Mutating a minibinder against a Ferrimonas DUF3718 protein

Our target is a DUF3718 domain-containing protein from Ferrimonas, possibly just one domain of it: MKALLLGAIMALGCSTMAVAETRSIVAADDSMETRVCVQAATIPMRRFSKALRHNRLDYKIIGKHLRCNNEAVATFAARYNSDDRVANRLARYSNEEVRTKVKITELASLSGTLVISAN

Our starting design is a 67-residue minibinder: DDEHEFEAQMRYYRIFEQLVKNAEGLTEKDFKKKYYEIKKNAPKDKKTQKYVLKYYKLFLKKLKKLQ

The predicted pose of the binder on its target:
């Protein structure tokens, strides 16, 4: 008898299950620049290179000038992409300050939502 | 001026992408007419004109795949 009400409330316990909050990546807009920033943070080097080539985007100009969340794209990749080859490839085309920053940037621990914007 | 070149790359990518994305039923002939209009109105420097042509060709290829 008593369990009836509790069962109905259900603790449908689904809400108490290990809802591990997976990190969320949210693009601020749908521009190609922002899509490249998302990719620089999230996909392995082979797929990143393929995406740039497929869209005929110039690696040198991207590495040199694209900024993501107010950082050079190479530094941004070093902070968020577990595949450090992405940051290293982009840093080739960056100035000395950025190349140094990439070497000392540690991978961020992601929890919650990361909003990504090219700028 | 690599900063100018970066801006031209991204600008003309966006322009051609929006044309293909926003115009269902766009024919190749109509797309080519849009290309000539864009080319005419774009800055005449060699690098900008390179990106205008480059992204016309890219999005023409993508348009053909949608048909």
């Amino acid at each position: 008898m008593k369990a009836l009400l509790l069962g109905a409330i259900m603790a449908l316990g689904c809400s108490t299950m290990a809802v591990a909050e997976t990190r969320s990546i949210v693009a601020a807009d749908d521009s190609m620049e922002t899509r490249v920033c998302v990719q620089a943070a999230t996909i392995p080097m082979r797929r990143f290179s393929k995406a740039l080539r497929h869209n005929r985007l110039d690696y040198k100009i991207i590495g040199k000038h694209l900024r993501c969340n107010n950082e050079a794209v190479a530094t941004f990749a070093a902070r968020y992409n577990s595949d450090d080859r992405v940051a290293n490839r982009l840093a080739r085309y960056s100035n000395e300050e950025v190349r140094t920053k990439v070497k000392i940037t540690e991978l961020a621990s992601l929890s919650g939502t990361l909003v990504i914007s090219a700028n | 001026d690599d900063e100018h070149e970066f801006e031209a790359q991204m600008r003309y990518y966006r322009i051609f992408e929006q044309l293909v994305k926003n115009a269902e039923g766009l024919t190749e002939k109509d797309f080519k007419k849009k290309y000539y209009e864009i080319k005419k109105n774009a800055p005449k420097d060699k690098k900008t004109q390179k990106y205008v042509l480059k992204y016309y060709k890219l999005f023409l290829k993508k348009l053909k795949k949608l048909q």

The binder meets the site with its first and third helices. Helix 1 lies across the target's hydrophobic Met32, Leu57, Ile61 and Leu66, with Lys64 and His65 near one end and Glu33 and Arg35 near the other. Helix 3 faces the target's His54, Asn55 and the loop residue Arg56.

Every structure and binding outcome here is a prediction, with no measured affinity behind it. In each round we mutate the best design so far, the incumbent, and compare the result with it.

We begin with D2P. The binder's Asp2, at the start of helix 1, lies against the target's Lys64 and His65, making a salt bridge to the lysine and a backbone hydrogen bond to the histidine. This mutation is predicted to diminish binding sharply. Proline only grazes His65, and farther along, the binder's Gln9 loses its hold on the target's Leu57 and Asp58. With neither a polar side chain nor a backbone NH, proline probably cannot anchor this end of the helix. We keep Asp2.

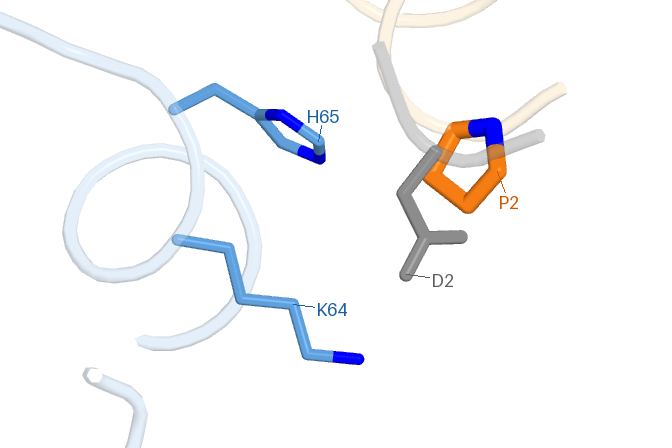
D2P beside the target's Lys64 and His65, with the old side chain in gray, the new one in orange and target residues in blue. Only one of the repeated predictions is pictured each time, with dashes for its possible hydrogen bonds; some don't hold up in repeat predictions, and the text doesn't count them.

Next is Y13F. The binder's Tyr13, midway along helix 1, rests on the target's Met32, Asn55 and Leu57 and hydrogen-bonds to Asn55. The variant is expected to be a stronger binder, and it becomes the incumbent. Phenylalanine keeps the packing without the hydrogen bond, while the binder's Gln9 gains contact with the target's Ile61. The hydroxyl seems dispensable, though these contacts do not settle why removing it helps here.

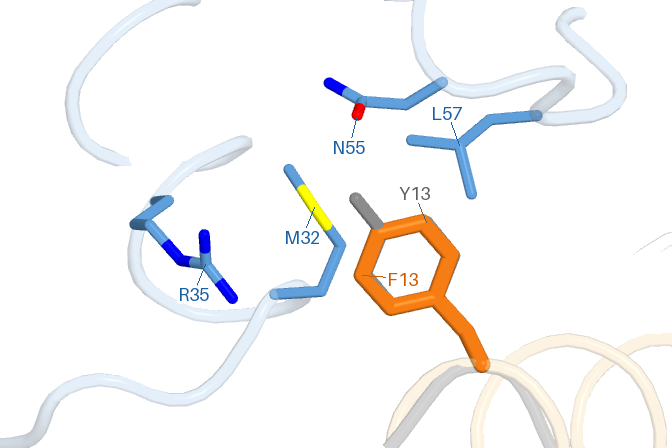
Y13F among the target's Met32, Arg35, Asn55 and Leu57.

Now take Q9M, one turn earlier. The binder's Gln9 touches the target's Leu57 and Ile61 and hydrogen-bonds to the backbone of Asp58. The change is predicted to improve binding, so we carry it forward. Methionine reaches the target's Ile62 as well as Leu57 and Ile61. A flexible, nonpolar chain plausibly suits this aliphatic cluster well enough to outweigh losing the glutamine's hydrogen bond, along with one from the binder's Lys54 to the target's Arg56 backbone.

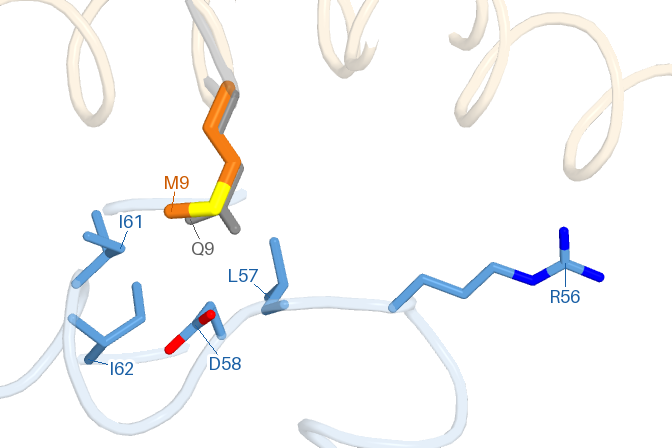
Q9M with the target's Arg56, Leu57, Asp58, Ile61 and Ile62.

E3R+E5K reverses two charges early in helix 1. The binder's Glu3 makes a backbone hydrogen bond to the target's His65, and Glu5 leans on the target's Ile61. Predicted binding hardly moves, and the incumbent stays. Both contacts survive, and Arg3 also settles against His65, while small gains and losses appear elsewhere. A backbone bond and contact through a side chain's carbon stem may simply care little about charge.

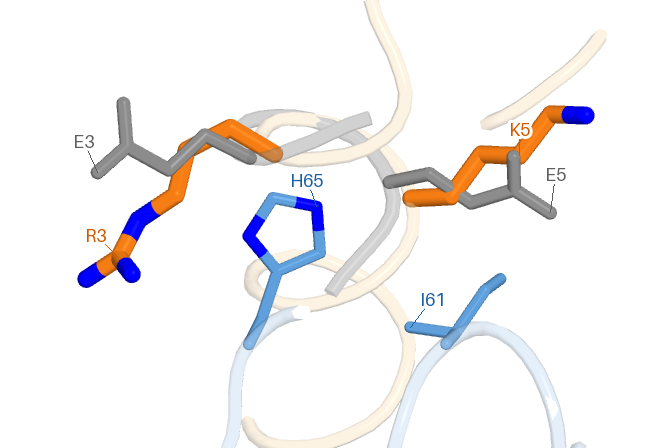
E3R+E5K next to the target's Ile61 and His65.

With F6V we come to the binder's Phe6, whose ring sits against the target's Ile61, His65 and Leu66. Valine is expected to hurt badly, and we leave it behind. The variant has no reliably modelled binding position, so there are no new contacts to read. Presumably a short, branched side chain cannot span the surface that the ring covers.

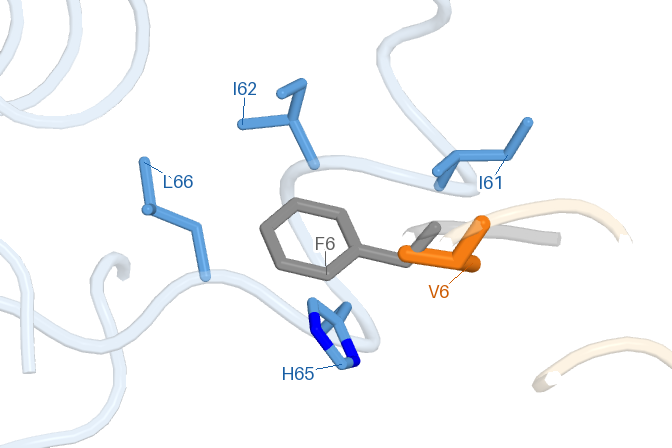
F6V facing the target's Ile61, Ile62, His65 and Leu66.

M10H+K54Y alters both contacting helices. The binder's Met10 lies on the target's Met32 and Glu33, and its Lys54 runs along the target's Arg56. Together these mutations are predicted to impair binding severely, and neither is kept. The complex cannot be modelled with confidence. Each swaps a flexible chain for a rigid ring that might fit poorly, but we cannot say which is responsible.

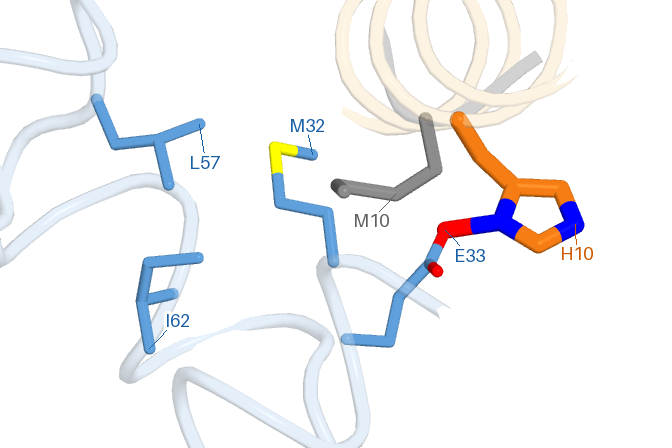
M10H with the target's Met32, Glu33, Leu57 and Ile62.

We return to position 13 with F13Q. In the incumbent, the binder's Phe13 contacts the target's Met32 and Asn55. Glutamine is expected to bind about as well, so phenylalanine stays. Gln13 retains only the Met32 contact, while the binder's Tyr55 picks up a hydrogen bond to the backbone of the target's Asn55. That may compensate, and it suggests an aromatic ring is optional here.

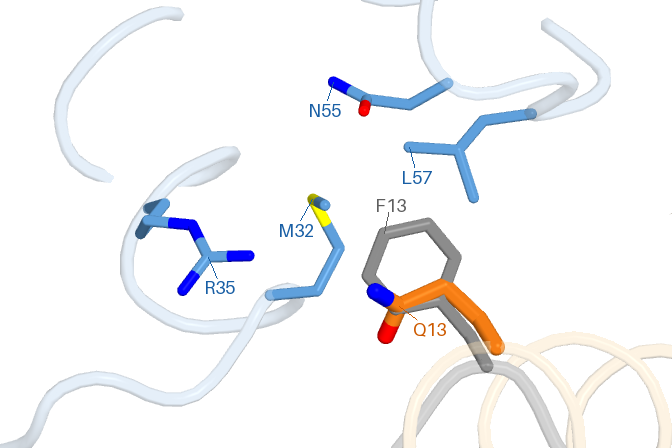
F13Q near the target's Met32, Arg35, Asn55 and Leu57.

Now consider D2S+K54R. The binder's Asp2 still has its salt bridge to the target's Lys64 and its backbone bond to His65, and the binder's Lys54 still lies along the target's Arg56. The pair is predicted to boost binding and gives us a new incumbent. Ser2 keeps the backbone bond and hydrogen-bonds to both Lys64 and His65, so a negative charge appears unnecessary there. Arg54 stays against Arg56, hydrogen-bonds to its backbone and forms a salt bridge with the target's Asp58. That aspartate also gains a hydrogen bond from the binder's Tyr51 and contact with Met9. Arginine's reach and broad guanidinium group probably suit this loop, but the two mutations have to share the credit.

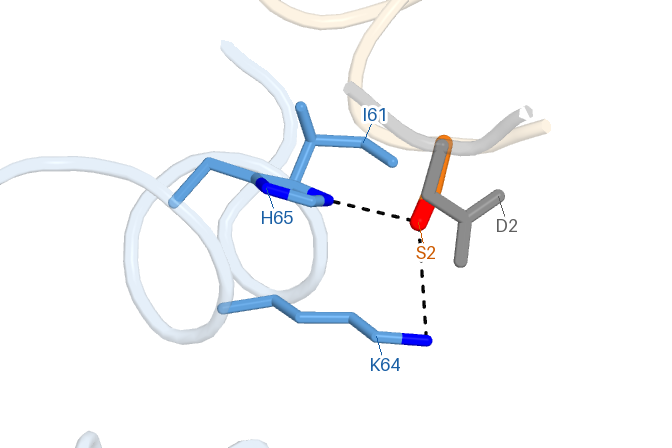
D2S beside the target's Ile61, Lys64 and His65.

In E3S+K62Q, we replace the binder's Glu3, with its backbone bond to the target's His65, and the binder's Lys62, which hydrogen-bonds to the target's His54 from helix 3. The prediction is for much the same binding, and the incumbent holds. Serine preserves the backbone bond, while Gln62 finds no lasting partner. The link to His54 therefore looks like a minor contribution.

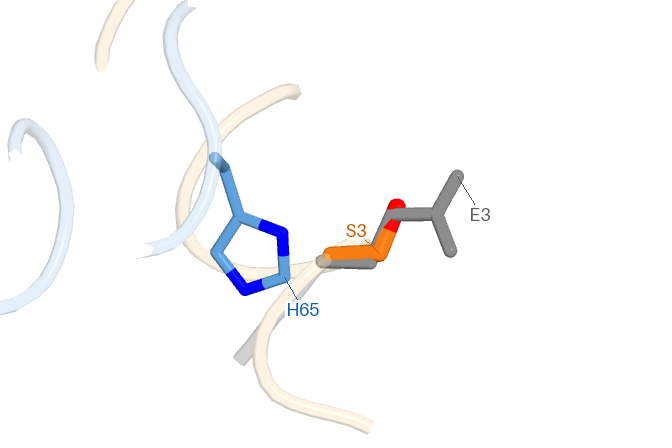
E3S next to the target's His65.

E3T+K50Q again changes Glu3, this time with the binder's Lys50, a helix 3 residue that only brushes the target's Asp58. This pair is expected neither to help nor to hurt, and is not adopted. Threonine keeps the backbone bond to the target's His65, and Gln50 has no persistent contact. Position 3 seems to work through its main chain, which all the residues tried there supply.

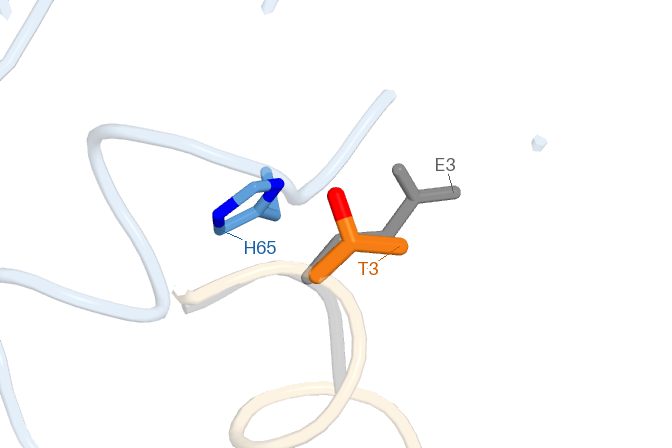
E3T alongside the target's His65.

D1S changes the binder's first residue, an aspartate ahead of helix 1 with no stable target contact. Binding is predicted to stay about level, so Asp1 remains. Serine does not engage the target either, which probably explains the indifference.

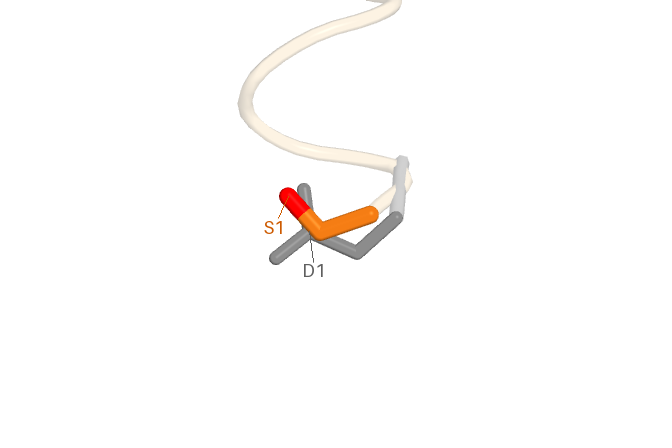
D1S, with no target residue near enough to draw.

Back on helix 3, we try L58W. The binder's Leu58 nestles against the target's Asn55 and Arg56. Tryptophan is expected to give a comparable binder, and we stay with leucine. The larger ring keeps Arg56 and trades Asn55 for the target's His54, while the binder's Lys62 loses its bond to that histidine. The binder's Met10 and Phe13 also gain contact with the target's Leu57. There appears to be room for bulk, with gains and losses roughly cancelling.

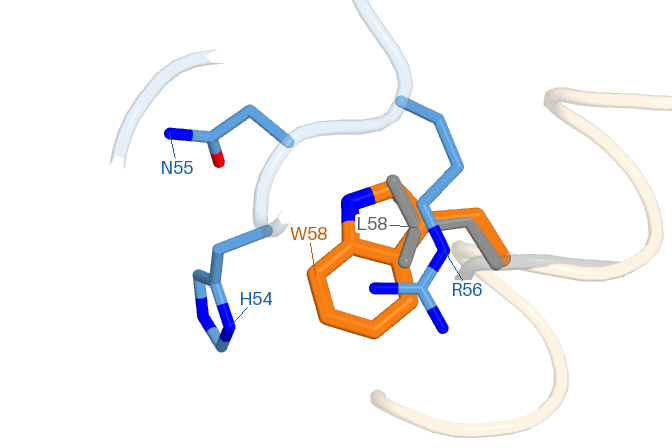
L58W with the target's His54, Asn55 and Arg56.

L58I+K62H takes the same leucine, on the target's Asn55 and Arg56, together with the binder's Lys62 and its bond to the target's His54. Here we expect a much weaker binder, and the incumbent stands. Ile58 touches only Arg56, and His62 makes no sustained contact. Since the His54 bond has been lost before at little predicted cost, suspicion falls on isoleucine, whose branching near the backbone may fit or support the helix poorly. Neither mutation is tested alone, however, so the histidine could also be responsible.

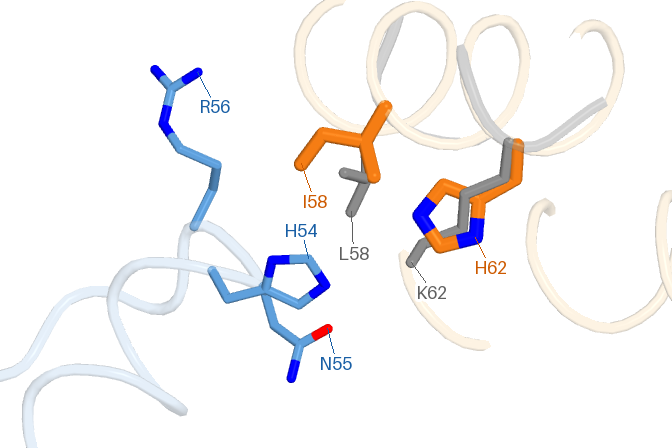
L58I+K62H opposite the target's His54, Asn55 and Arg56.

K47I replaces the binder's Lys47, a helix 3 residue with no regular target contact. Predicted binding is essentially unchanged, and we keep the lysine. Isoleucine also stays clear of the target. Elsewhere, the binder's Tyr51 and Arg54 lose their polar links to the target's Asp58, and Met10 slips off the target's Met32, which hints that these contacts are not essential.

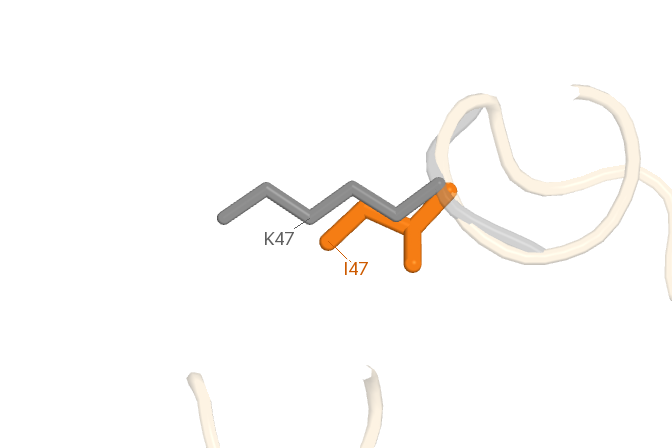
K47I, with no target residue close enough to show.

Now we try F6H+R14E. The binder's Phe6 covers the target's Ile61, His65 and Leu66, and its Arg14 forms a salt bridge with the target's Glu33. The combination is predicted to diminish binding drastically and is set aside. No dependable bound arrangement emerges. Histidine is smaller and more polar than phenylalanine, and Glu14 would face a like charge, so either or both could account for the loss.

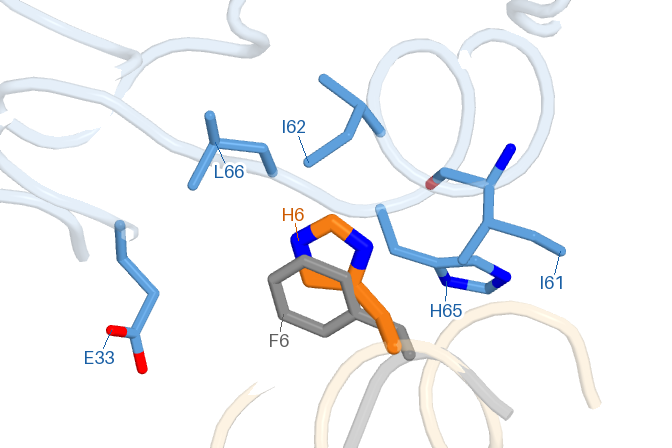
F6H, laid onto the earlier design's pose, with the target's Glu33, Ile61, Ile62, His65 and Leu66.

F13Y restores the starting tyrosine, where the binder's Phe13 touches the target's Met32 and Asn55. No clear change in binding is predicted, and Phe13 stays. Tyrosine keeps both contacts and regains its hydrogen bond to Asn55. Phenylalanine's earlier advantage thus does not reappear, and may have depended on the rest of the design, which has since changed.

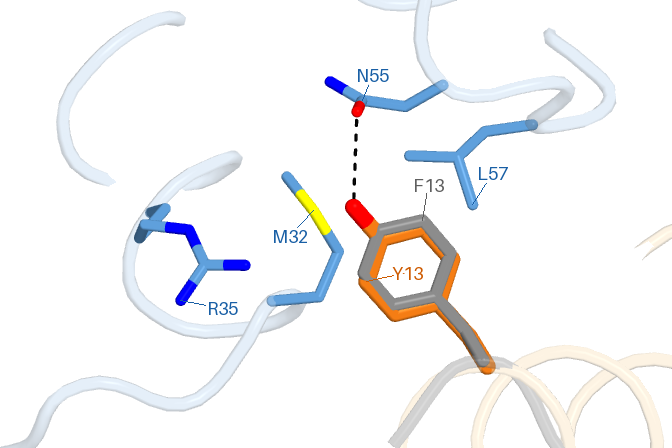
F13Y amid the target's Met32, Arg35, Asn55 and Leu57.

L19I concerns the binder's Leu19, farther along helix 1 and without any consistent target contact. The variant is expected to be on a par with the incumbent, which we retain. Isoleucine is likewise outside the interface, where this conservative swap presumably disturbs little.

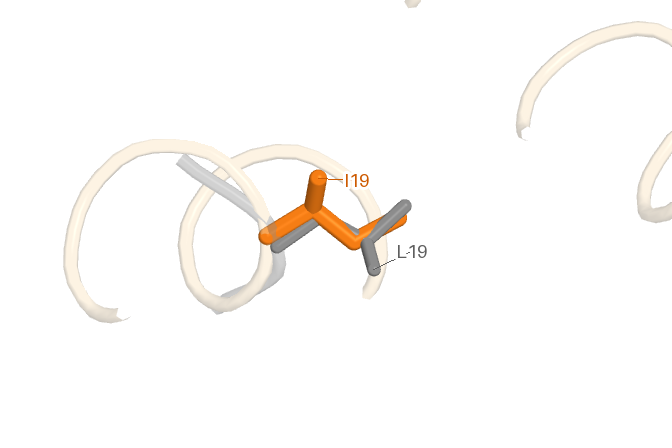
L19I, with no target residue within drawing range.

Then comes M9Y. The binder's Met9 fits among the target's Leu57, Asp58, Ile61 and Ile62. Tyrosine is predicted to impair binding greatly, so methionine stays. The variant yields no trustworthy model of the complex. A broad, rigid ring is probably too much for a space that accepts the slimmer glutamine and methionine.

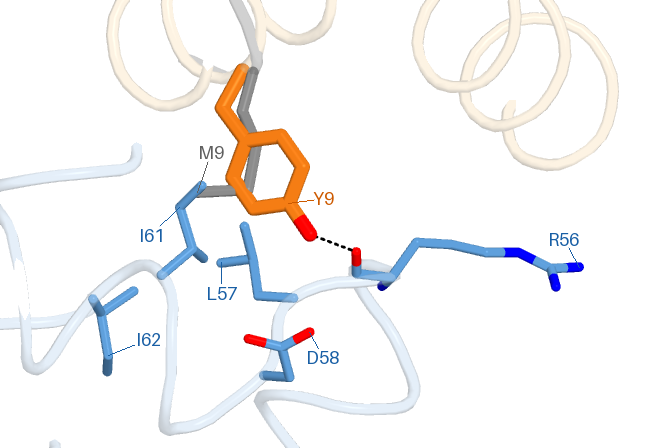
M9Y against the target's Arg56, Leu57, Asp58, Ile61 and Ile62.

The best design overall carries D2S+Q9M+Y13F+K54R. It has a confidently modelled interface and is expected to be a far stronger binder than the starting design.

Its sequence is: DSEHEFEAMMRYFRIFEQLVKNAEGLTEKDFKKKYYEIKKNAPKDKKTQKYVLRYYKLFLKKLKKLQ

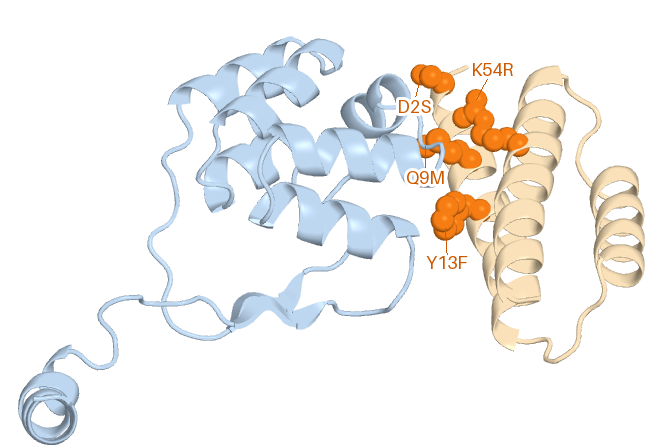
The whole final complex, with the target in pale blue, the binder in pale orange and the side chains that differ from the start as orange spheres.

So what does this target want? The predictions favor a hydrophobic center on the binder's helix 1, with phenylalanine at position 6 against the target's Ile61, His65 and Leu66, and flexible methionine at position 9 among the target's Leu57, Ile61 and Ile62. Binder position 13 is more forgiving, accepting phenylalanine, tyrosine or glutamine against the target's Met32.

Around that center, they favor a small polar residue at binder position 2 for the target's Lys64 and His65, and a long basic one at position 54 for the target's Arg56 and Asp58 loop, with serine and arginine succeeding as a pair. Binder position 58 takes leucine or tryptophan against that same Arg56. The binder's Met10 on the target's Met32, and its Arg14 and Glu17 paired with the target's Glu33 and Arg35, are sensible to keep, although none is tested alone. Binder positions 1, 3, 5, 19, 47 and 50 show little preference among the residues tried.

The predictions argue against proline at binder position 2, valine at 6 and tyrosine at 9, and against the pairs M10H+K54Y, L58I+K62H and F6H+R14E. Above all, they favor side chains whose size and shape match the target's hydrophobic patch, with polar partners around its rim.